Q: The target is the excisionase-family DNA binding domain from Roseovarius.
Its sequence is: MMNSKRKKVFFSIKEVADTLGVNERTVRRWITVGDLSGHRVGRQWRISLQDIEAFLSERYSRAHATSAKVLFWNV
The starting antibody Fv, numbered sequentially along each chain, is: VH: QVQLQQPGAELVMPGASVKLSCKASGYNSLFYIIHWVKQRPGEGLEWIGEIVPFLGITNDNQKFKGKATLTVDKSSSTAYMQLSSLTSEDSAVYYCARSPIVDENGGAMDYWGQGTSVTVSS VL: DIQMTQSPSSLSASLGGKVTITCKASQDISNYLAWYQHKPGKGPRLLIHYASRLRPGIPSRFSGSGSGRDYSFSISNLEPVDIATYYCLQYYGPLTFGAGTKLELK

Folding the sequences together gives this model.
């Protein structure tokens, strides 16, 4: 249980793309525009679990702010 | 392969509660929204609500407030919906479905379970 | 709540023909509109999302169009496997489905 749970601390661009169902170019664009945080280690990007969670939290909140959902759901 | 596994059928008594399960596999379910949808015999589809596993947030259709309670067990990748105070109006097929949080490839429900048929006997 | 008015409620059509189904939203939904195929005993199948984007693997004889409040869905070159009930779904706000269109063959 312990060893198979929360094994991954950092994700590559490919791993983020696979996890979120987008192509790598999309993930690179998110990093370039500043929506998704990460840092370089050599030639590789490292994106933490916290970086992914913060990004998705913002995207979910933005979707609700753009639609009528915020007016009806946050109570 | 993305799958949402639901039990086929539940037979329950009026006034009781039932807890329906939806087990996700083949993807990282933490980062996808799980929806629940009702269909009574001969009728259309009706959205019950959604849960976002990593946030623990639910958003429910007000029509189902007090009727349906959505939860998730992250360790088993299983979403649950509890239906309380069952009446014949609750006899229906109940589907779970996922949608992505990011909408670059669309934001609609793209994978569905096969549904659980709930029958509330008299 | 955003109401979706789907027309017609049922259709009869011939093999090889073309059918068109419409959905009208009670407000502008900015193309947050999907079309689903539903057959008895199975979960609904996503055909089209964002009003006009065909899901990968769905045949090109399915199409969608529209904007604002008014949306259309078409099937050309009808096949027997297309017998189903079709639903629109808006996902701009709290999710609501159209009432459905039952497609039958003549």
């Amino acid at each position: 249980m312990m060893n198979s749970k929360r094994k991954k601390v950092f994700f590559s661009i490919k791993e983020v793309a696979d996890t979120l169902g987008v192509n790598e170019r999309t993930v690179r664009r998110w990093i370039t525009v500043g929506d998704l945080s990460g840092h370089r280690v050599g030639r590789q990007w490292r994106i933490s679990l916290q970086d992914i969670e913060a990004f998705l939290s913002e995207r979910y909140s933005r979707a609700h702010a753009t639609s009528a959902k915020v007016l009806f759901w946050n109570v | 392969q993305v799958q949402l596994q639901q039990p086929g059928a539940e037979l329950v008594m009026p006034g009781a509660s039932v807890k329906l399960s939806c087990k996700a596999s083949g993807y990282n379910s933490l980062f996808y929204i799980i929806h629940w949808v009702k269909q009574r015999p001969g009728e259309g589809l009706e959205w019950i609500g959604e849960i976002v596993p990593f946030l623990g947030i639910t958003n429910d259709n007000q029509k189902f407030k007090g009727k349906a309670t959505l939860t998730v067990d992250k360790s088993s990748s299983t979403a649950y919906m509890q239906l309380s105070s069952l009446t014949s109006e609750d006899s229906a097929v109940y589907y779970c479905a996922r949608s992505p949080i990011v909408d670059e490839n669309g934001g609609a429900m793209d994978y569905w379970g096969q549904g659980t048929s709930v029958t509330v006997s008299s | 709540d955003i109401q979706m008015t789907q027309s017609p409620s049922s259709l009869s059509a011939s093999l090889g023909g073309k059918v068109t189904i419409t959905c009208k939203a009670s407000q502008d939904i900015s193309n947050y509109l999907a079309w689903y195929q539903h057959k008895p005993g199975k979960g609904p199948r996503l055909l089209i999302h964002y009003a006009s984007r065909l899901r990968p693997g769905i045949p090109s004889r399915f199409s969608g169009s529209g904007s604002g409040r008014d949306y259309s869905f078409s099937i050309s070159n009808l096949e027997p496997v297309d017998i189903a009930t079709y639903y629109c779904l808006q996902y701009y706000g709290p999710l609501t489905f159209g009432a459905g269109t039952k497609l039958e063959l003549k």

A: Every structure and outcome here is a computed prediction, with no binding measurements behind it.

Q: Is the VL Tyr92→Ile mutant predicted to bind more strongly or weakly than the starting design?

A: More strongly, so it becomes the best design so far. Tyr92, in CDR-L3, hydrogen-bonds to the backbone of target Thr66. Isoleucine loses that bond and only grazes target Lys69 and Trp73, while the antibody settles differently. The gain may come from that repositioning, since the local contacts hardly explain it.

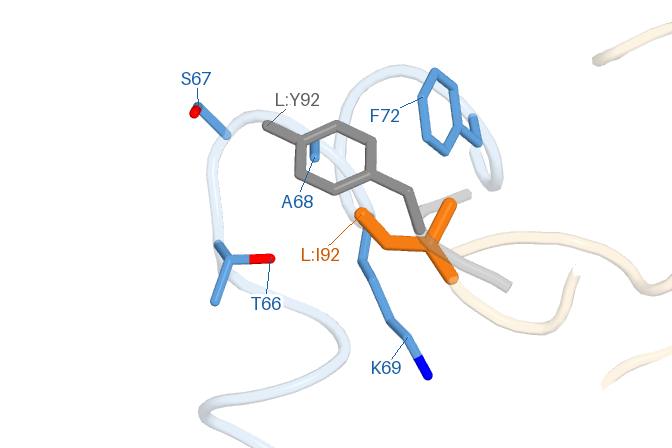
VL Tyr92→Ile near target Thr66, Lys69 and Phe72, with the old side chain gray, the new one orange and target residues blue. Throughout, dashed lines are the polar contacts of just the one model drawn; a bond that most other predictions lack is treated as absent in the text.

Q: Does VH Phe54→Glu / VL Ile92→Tyr / VL Pro94→Tyr bind more or less avidly in the model than the best design so far?

A: Far less avidly, and no reliable complex emerges. VH Phe54 rests against target Glu53 and Leu56, so glutamate there could meet a like charge. The mutant also gives up the light touch of VL Ile92 and replaces VL Pro94, which lies against target Phe72 and Trp73. No single change can be blamed.

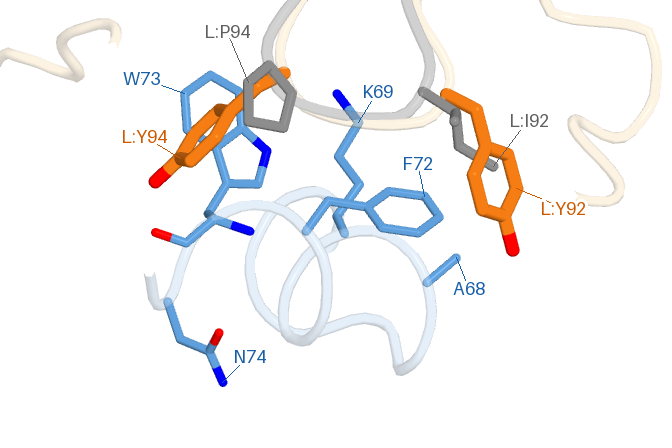
VL Ile92→Tyr / VL Pro94→Tyr laid onto the earlier pose, near target Lys69, Phe72 and Trp73.

Q: Should I expect VH Glu104→Arg / VH Asn105→Tyr to boost binding?

A: No, expect a steep decline, with no trustworthy placement. In CDR-H3, Glu104 lies against target Thr26 and Trp30, hydrogen-bonds to that tryptophan and forms a salt bridge with target Arg59. Arginine would turn this attraction into repulsion. Tyrosine may also be too bulky to keep VH Asn105's bond to the backbone of target Gly21.

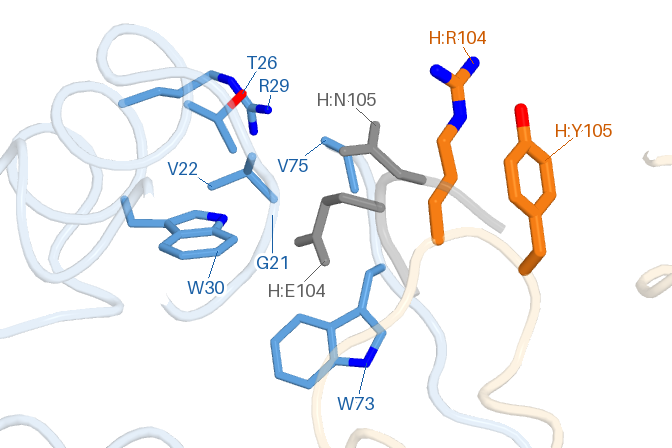
VH Glu104→Arg / VH Asn105→Tyr near target Gly21, Thr26, Arg29 and Trp30.

Q: True or false: VH Tyr32→Asn / VL Tyr91→Phe weakens predicted binding.

A: True, greatly, and the binding mode becomes uncertain. VH Tyr32, in CDR-H1, hydrogen-bonds to the target backbone at Thr19 and Gly21, which the shorter asparagine may not reach. VL Tyr91 has no lasting target contact, though losing its hydroxyl could matter within the antibody.

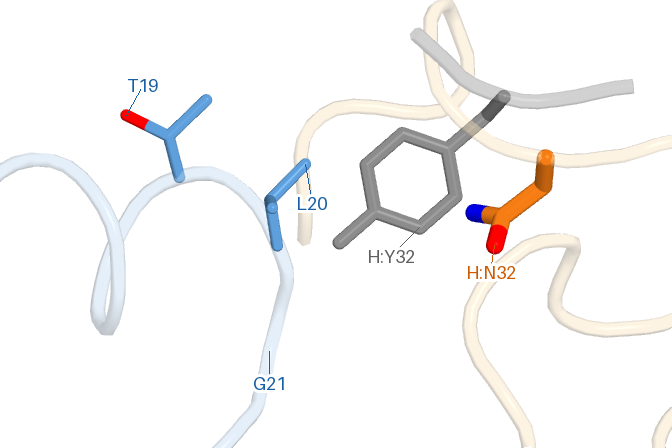
VH Tyr32→Asn beside target Thr19, Leu20 and Gly21.

Q: Does VH Phe54→Tyr / VH Leu55→Ile / VH Val102→Ile improve predicted binding?

A: No, it makes it much worse, leaving no dependable complex. VH Phe54 touches target Glu53 and Leu56, VH Leu55 meets target Ser57, and VH Val102 nestles against target Trp30 and Phe55. An added hydroxyl, a moved branch and an extra carbon are conservative changes, so their joint cost suggests a tight fit somewhere among these sites.

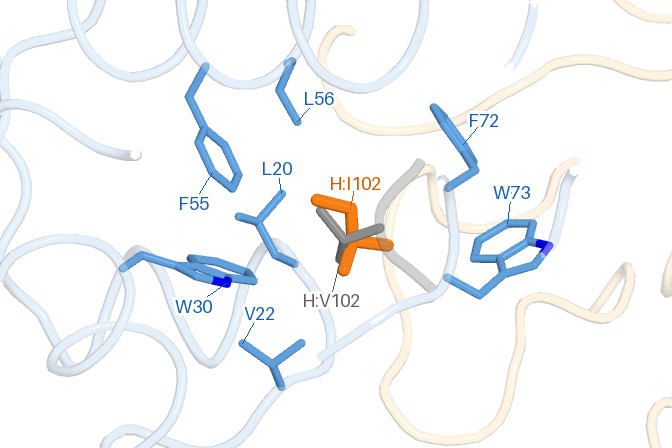
VH Val102→Ile near target Leu20, Trp30 and Phe55.

Q: Is VH Pro100→Ser a stronger or weaker binder in the prediction?

A: Weaker. Neither residue holds a target contact here. VH Leu55 gains contact with target Tyr60, but VH Glu104 loses its contacts with target Thr26 and Trp30, including the hydrogen bond. Removing the rigid proline plausibly alters how CDR-H3 presents its tip.

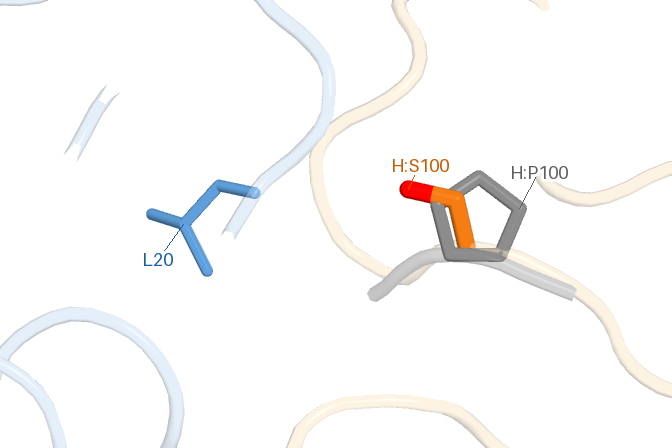
VH Pro100→Ser near target Leu20.

Q: Is VH Phe54→Leu modelled to bind more or less avidly?

A: Less avidly. Leucine keeps this CDR-H2 position hydrophobic and still touches target Glu53 and Leu56. Nearby, VH Asn59 loses contact with target Trp73, which hints at a small rearrangement without fully explaining the decline.

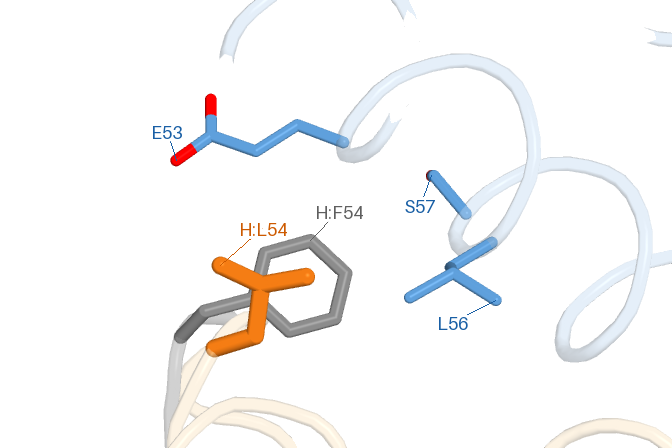
VH Phe54→Leu beside target Glu53, Leu56 and Ser57.

Q: Should I expect a boost from VH Val52→Lys / VH Asn59→Lys?

A: No, expect a large drop, with no convincing arrangement of the partners. VH Val52 sits against target Tyr60, while VH Asn59 hydrogen-bonds to target Tyr60 and His64 and touches Trp73. Two long, charged side chains probably suit this aromatic surface poorly.

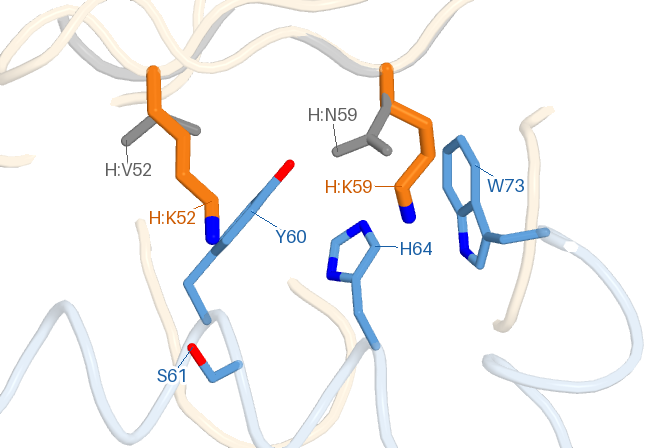
VH Val52→Lys / VH Asn59→Lys laid onto the earlier pose, near target Tyr60, His64 and Trp73.

Q: True or false: VH Tyr32→Gln / VH Asn105→Arg lowers predicted affinity.

A: True, sharply, and the antibody cannot be placed reliably. Both original residues bond to the target backbone at Gly21, and VH Tyr32 also reaches target Thr19. Glutamine and arginine can donate hydrogen bonds too, but a backbone partner demands the right distance and angle, which these flexible side chains may miss.

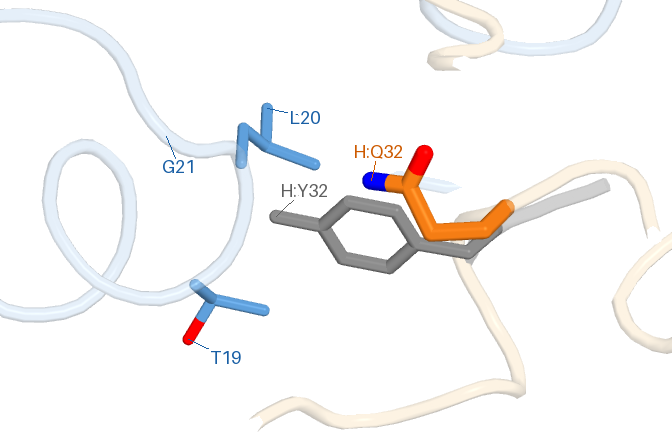
VH Tyr32→Gln beside target Thr19, Leu20 and Gly21.

Q: Does VH Glu104→Trp / VL Gln27→Ile improve binding in the model?

A: No, it is far worse, and the complex is left unresolved. Tryptophan cannot reproduce VH Glu104's salt bridge with target Arg59 and may crowd target Thr26 and Trp30. VL Gln27, in CDR-L1, lies against target Phe72, so its replacement may contribute too.

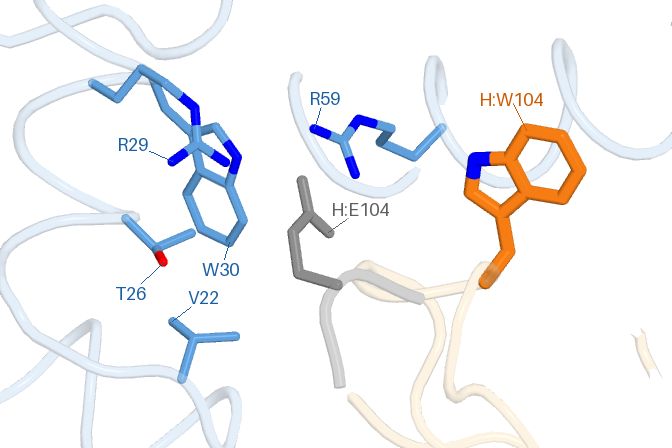
VH Glu104→Trp laid onto the earlier pose, near target Thr26, Trp30 and Arg59.

Q: Is VH Ile101→Met / VL Tyr91→Phe predicted to be stronger or weaker?

A: Much weaker, with no credible docking. VH Ile101 fits against target Leu56 and Tyr60, where flexible methionine may sit less snugly than a branched side chain. However, the VL change also appears in an earlier losing mutant, so it could be responsible despite lying off the interface.

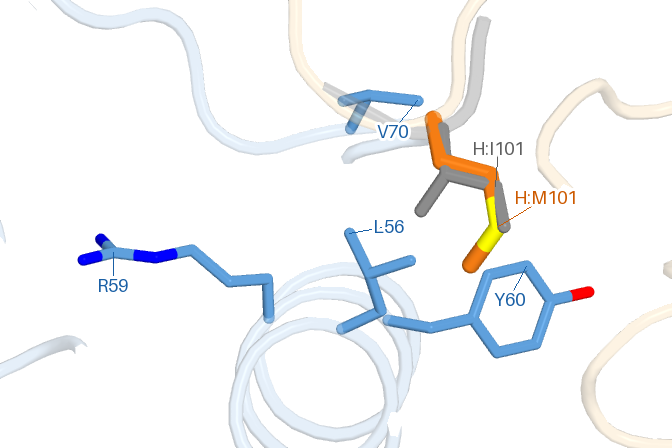
VH Ile101→Met near target Leu56, Arg59 and Tyr60.

Q: Does VL Arg53→Ile bind more or less avidly, as computed?

A: Less avidly. This CDR-L2 position makes no consistent target contact with either side chain. Still, the antibody moves, and VH Asn59 and VL Pro94 both part from target Trp73. The effect appears indirect, and the contacts do not reveal its cause.

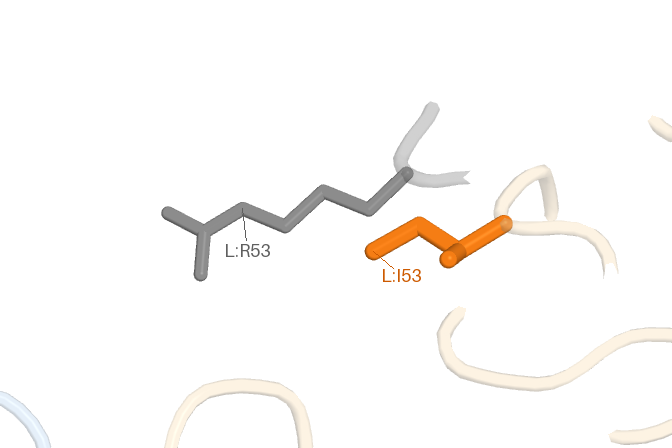
VL Arg53→Ile, with no target residue close enough to be drawn.

Q: Should I expect VH Glu104→Asn / VL Tyr91→Arg to strengthen binding?

A: No, expect a large decline. The shorter, neutral VH Asn104 keeps none of glutamate's contacts with target Thr26, Trp30 and Arg59, and VL Arg91 adds none. As the antibody repositions, VH Leu55 and Ile57 meet target Tyr60, but VH Asn59 and Ile101 let go of it. Asn59 also leaves target Trp73. The lost acid is a plausible cause, though the VL change may share the blame.

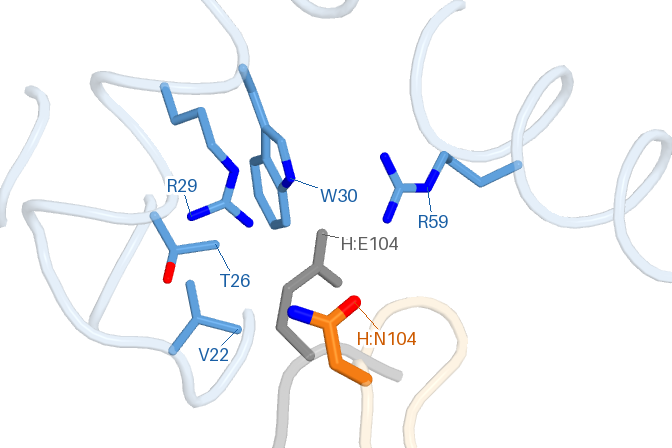
VH Glu104→Asn near target Thr26, Trp30 and Arg59.

Q: True or false: VH Phe31→Leu / VL Gly93→Leu / VL Pro94→Trp weakens modelled binding.

A: True, by a wide margin, and no clear binding mode remains. VH Phe31 occupies a largely hydrophobic patch of target Thr19, Leu20, Leu49, Ile52 and Leu56, which leucine may underfill. VL Gly93 skims target Trp73, and VL Pro94 meets both it and Phe72. Bulky replacements there could clash or reshape CDR-L3.

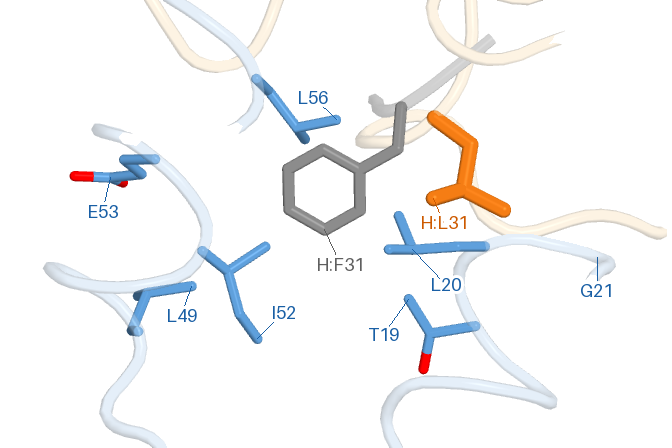
VH Phe31→Leu among target Thr19, Leu20, Leu49, Ile52 and Leu56.

Q: Does VH Asn59→Tyr / VL Ile92→Val improve predicted affinity?

A: No, it makes it far worse. VH Tyr59 touches target His64 but loses asparagine's hydrogen bonds and its contact with target Trp73. In the altered orientation, VL Val92 forms a backbone-to-backbone bond with target Lys69, and VH Glu50 a salt bridge with that lysine. VH Asn28 leaves target Thr19, and VH Phe54 displaces VH Phe31 from target Leu49 and Ile52. The new contacts apparently fail to repay those lost.

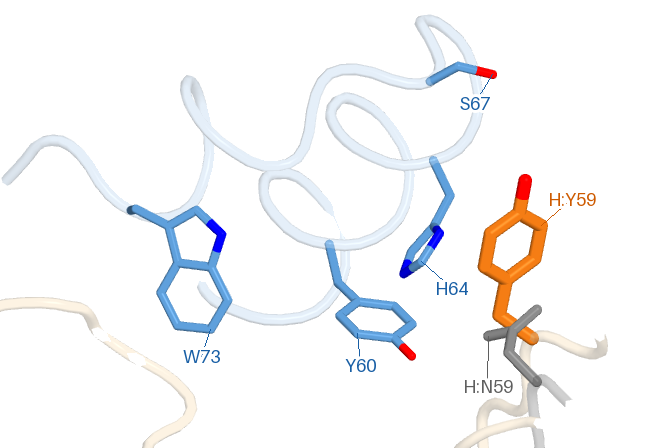
VH Asn59→Tyr near target Tyr60, His64 and Trp73.

Q: Is VH Tyr32→Ile / VH Asn59→Met / VL Gln27→Ile expected to bind more strongly or weakly?

A: Far more weakly, with no reliable structure for the complex. All three changes remove polar groups. The new VH side chains cannot supply Tyr32's bonds to target Thr19 and Gly21, or Asn59's to target Tyr60 and His64. VL Gln27's contact with target Phe72 is also at stake. Extra hydrophobicity seems a poor substitute here.

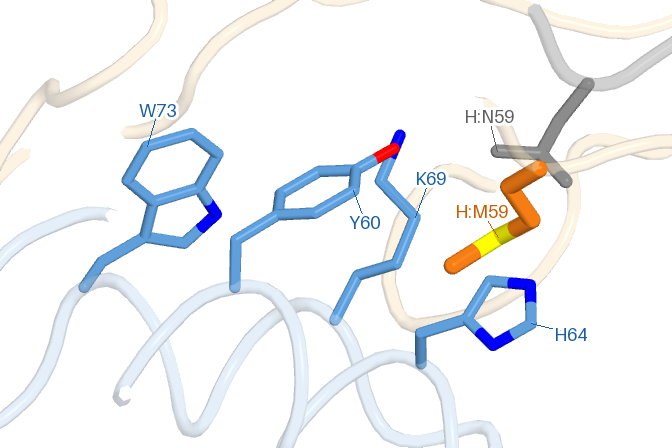
VH Asn59→Met near target Tyr60, His64 and Trp73.

Q: Does VH Phe54→Leu / VH Pro100→Ser / VL Ile92→Tyr bind more or less avidly in the prediction?

A: More avidly, making it the best design so far. VH Leu54 retains target Glu53 and Leu56, VH Ser100 brushes target Leu20, and the restored VL Tyr92 rests on target Ala68 instead of grazing Lys69 and Trp73. VH Asn105 moves its hydrogen bond from the backbone of target Gly21 to that of Leu20, while lying against Gly21. VH Leu55 gains target Tyr60, and VH Asn28 loosens from target Thr19.

Each VH change lowers predicted binding alone, and tyrosine earlier trails isoleucine at VL 92. The benefit therefore seems to depend on the combination.

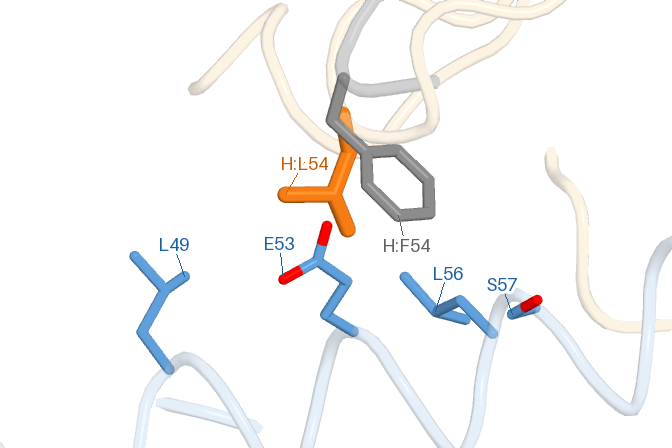
VH Phe54→Leu near target Leu49, Glu53, Leu56 and Ser57.

Q: Should I expect VH Asn28→Asp / VH Ile34→Met to boost binding beyond that?

A: Yes, a boost is likely, and both changes are kept. VH Asn28 only just reaches target Thr19, aspartate makes no persistent contact, and VH 34 stays off the interface either way. The contacts leave the gain unexplained, though a subtle adjustment of CDR-H1 is possible.

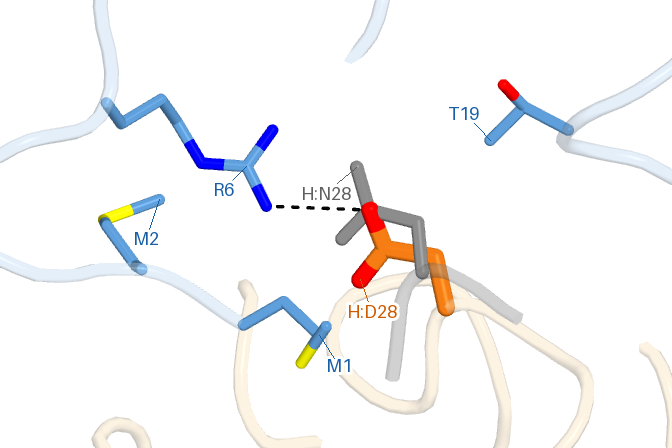
VH Asn28→Asp near target Met1, Met2, Arg6 and Thr19.

Q: Which design is best overall?

A: That last mutant, which has a confidently modelled interface and is predicted to bind far better than the start. It carries VH Asn28→Asp / VH Ile34→Met / VH Phe54→Leu / VH Pro100→Ser, with VL back to its original sequence.
The final sequence is: VH: QVQLQQPGAELVMPGASVKLSCKASGYDSLFYIMHWVKQRPGEGLEWIGEIVPLLGITNDNQKFKGKATLTVDKSSSTAYMQLSSLTSEDSAVYYCARSSIVDENGGAMDYWGQGTSVTVSS VL: DIQMTQSPSSLSASLGGKVTITCKASQDISNYLAWYQHKPGKGPRLLIHYASRLRPGIPSRFSGSGSGRDYSFSISNLEPVDIATYYCLQYYGPLTFGAGTKLELK

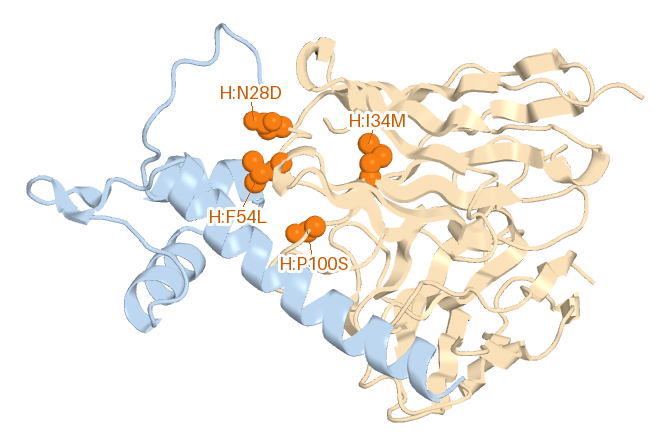
The final complex, with the target pale blue, the antibody pale orange and side chains that differ from the start shown as orange spheres.

Q: What does this target want from a binder?

A: The predictions favor an interface carried mainly by VH, with well-fitted hydrophobic side chains against the target's helices. Aromatic VH Phe31 fills the patch around target Leu20, Leu49, Ile52 and Leu56. Compact VH Val102 meets target Trp30 and Phe55, while VH Ile33, Val52, Leu55, Ile57 and Ile101 surround target Tyr60.

They also favor precisely placed polar groups. Acidic VH Glu104 pairs with target Arg59 and Trp30, VH Glu50 hydrogen-bonds to target Tyr60, and VH Tyr32 and Asn105 grip the target backbone from Thr19 to Gly21. VL Tyr92 and Pro94 add edge contacts with target Ser67 and Leu71.

The predictions argue against replacing VH Glu104 or Tyr32, putting lysines beside target Tyr60, or enlarging VL 93 and 94, although those changes appear only in combinations. At VH 54, VH 100 and VL 92, the favored residue seems to depend on the others, so such changes are best judged together.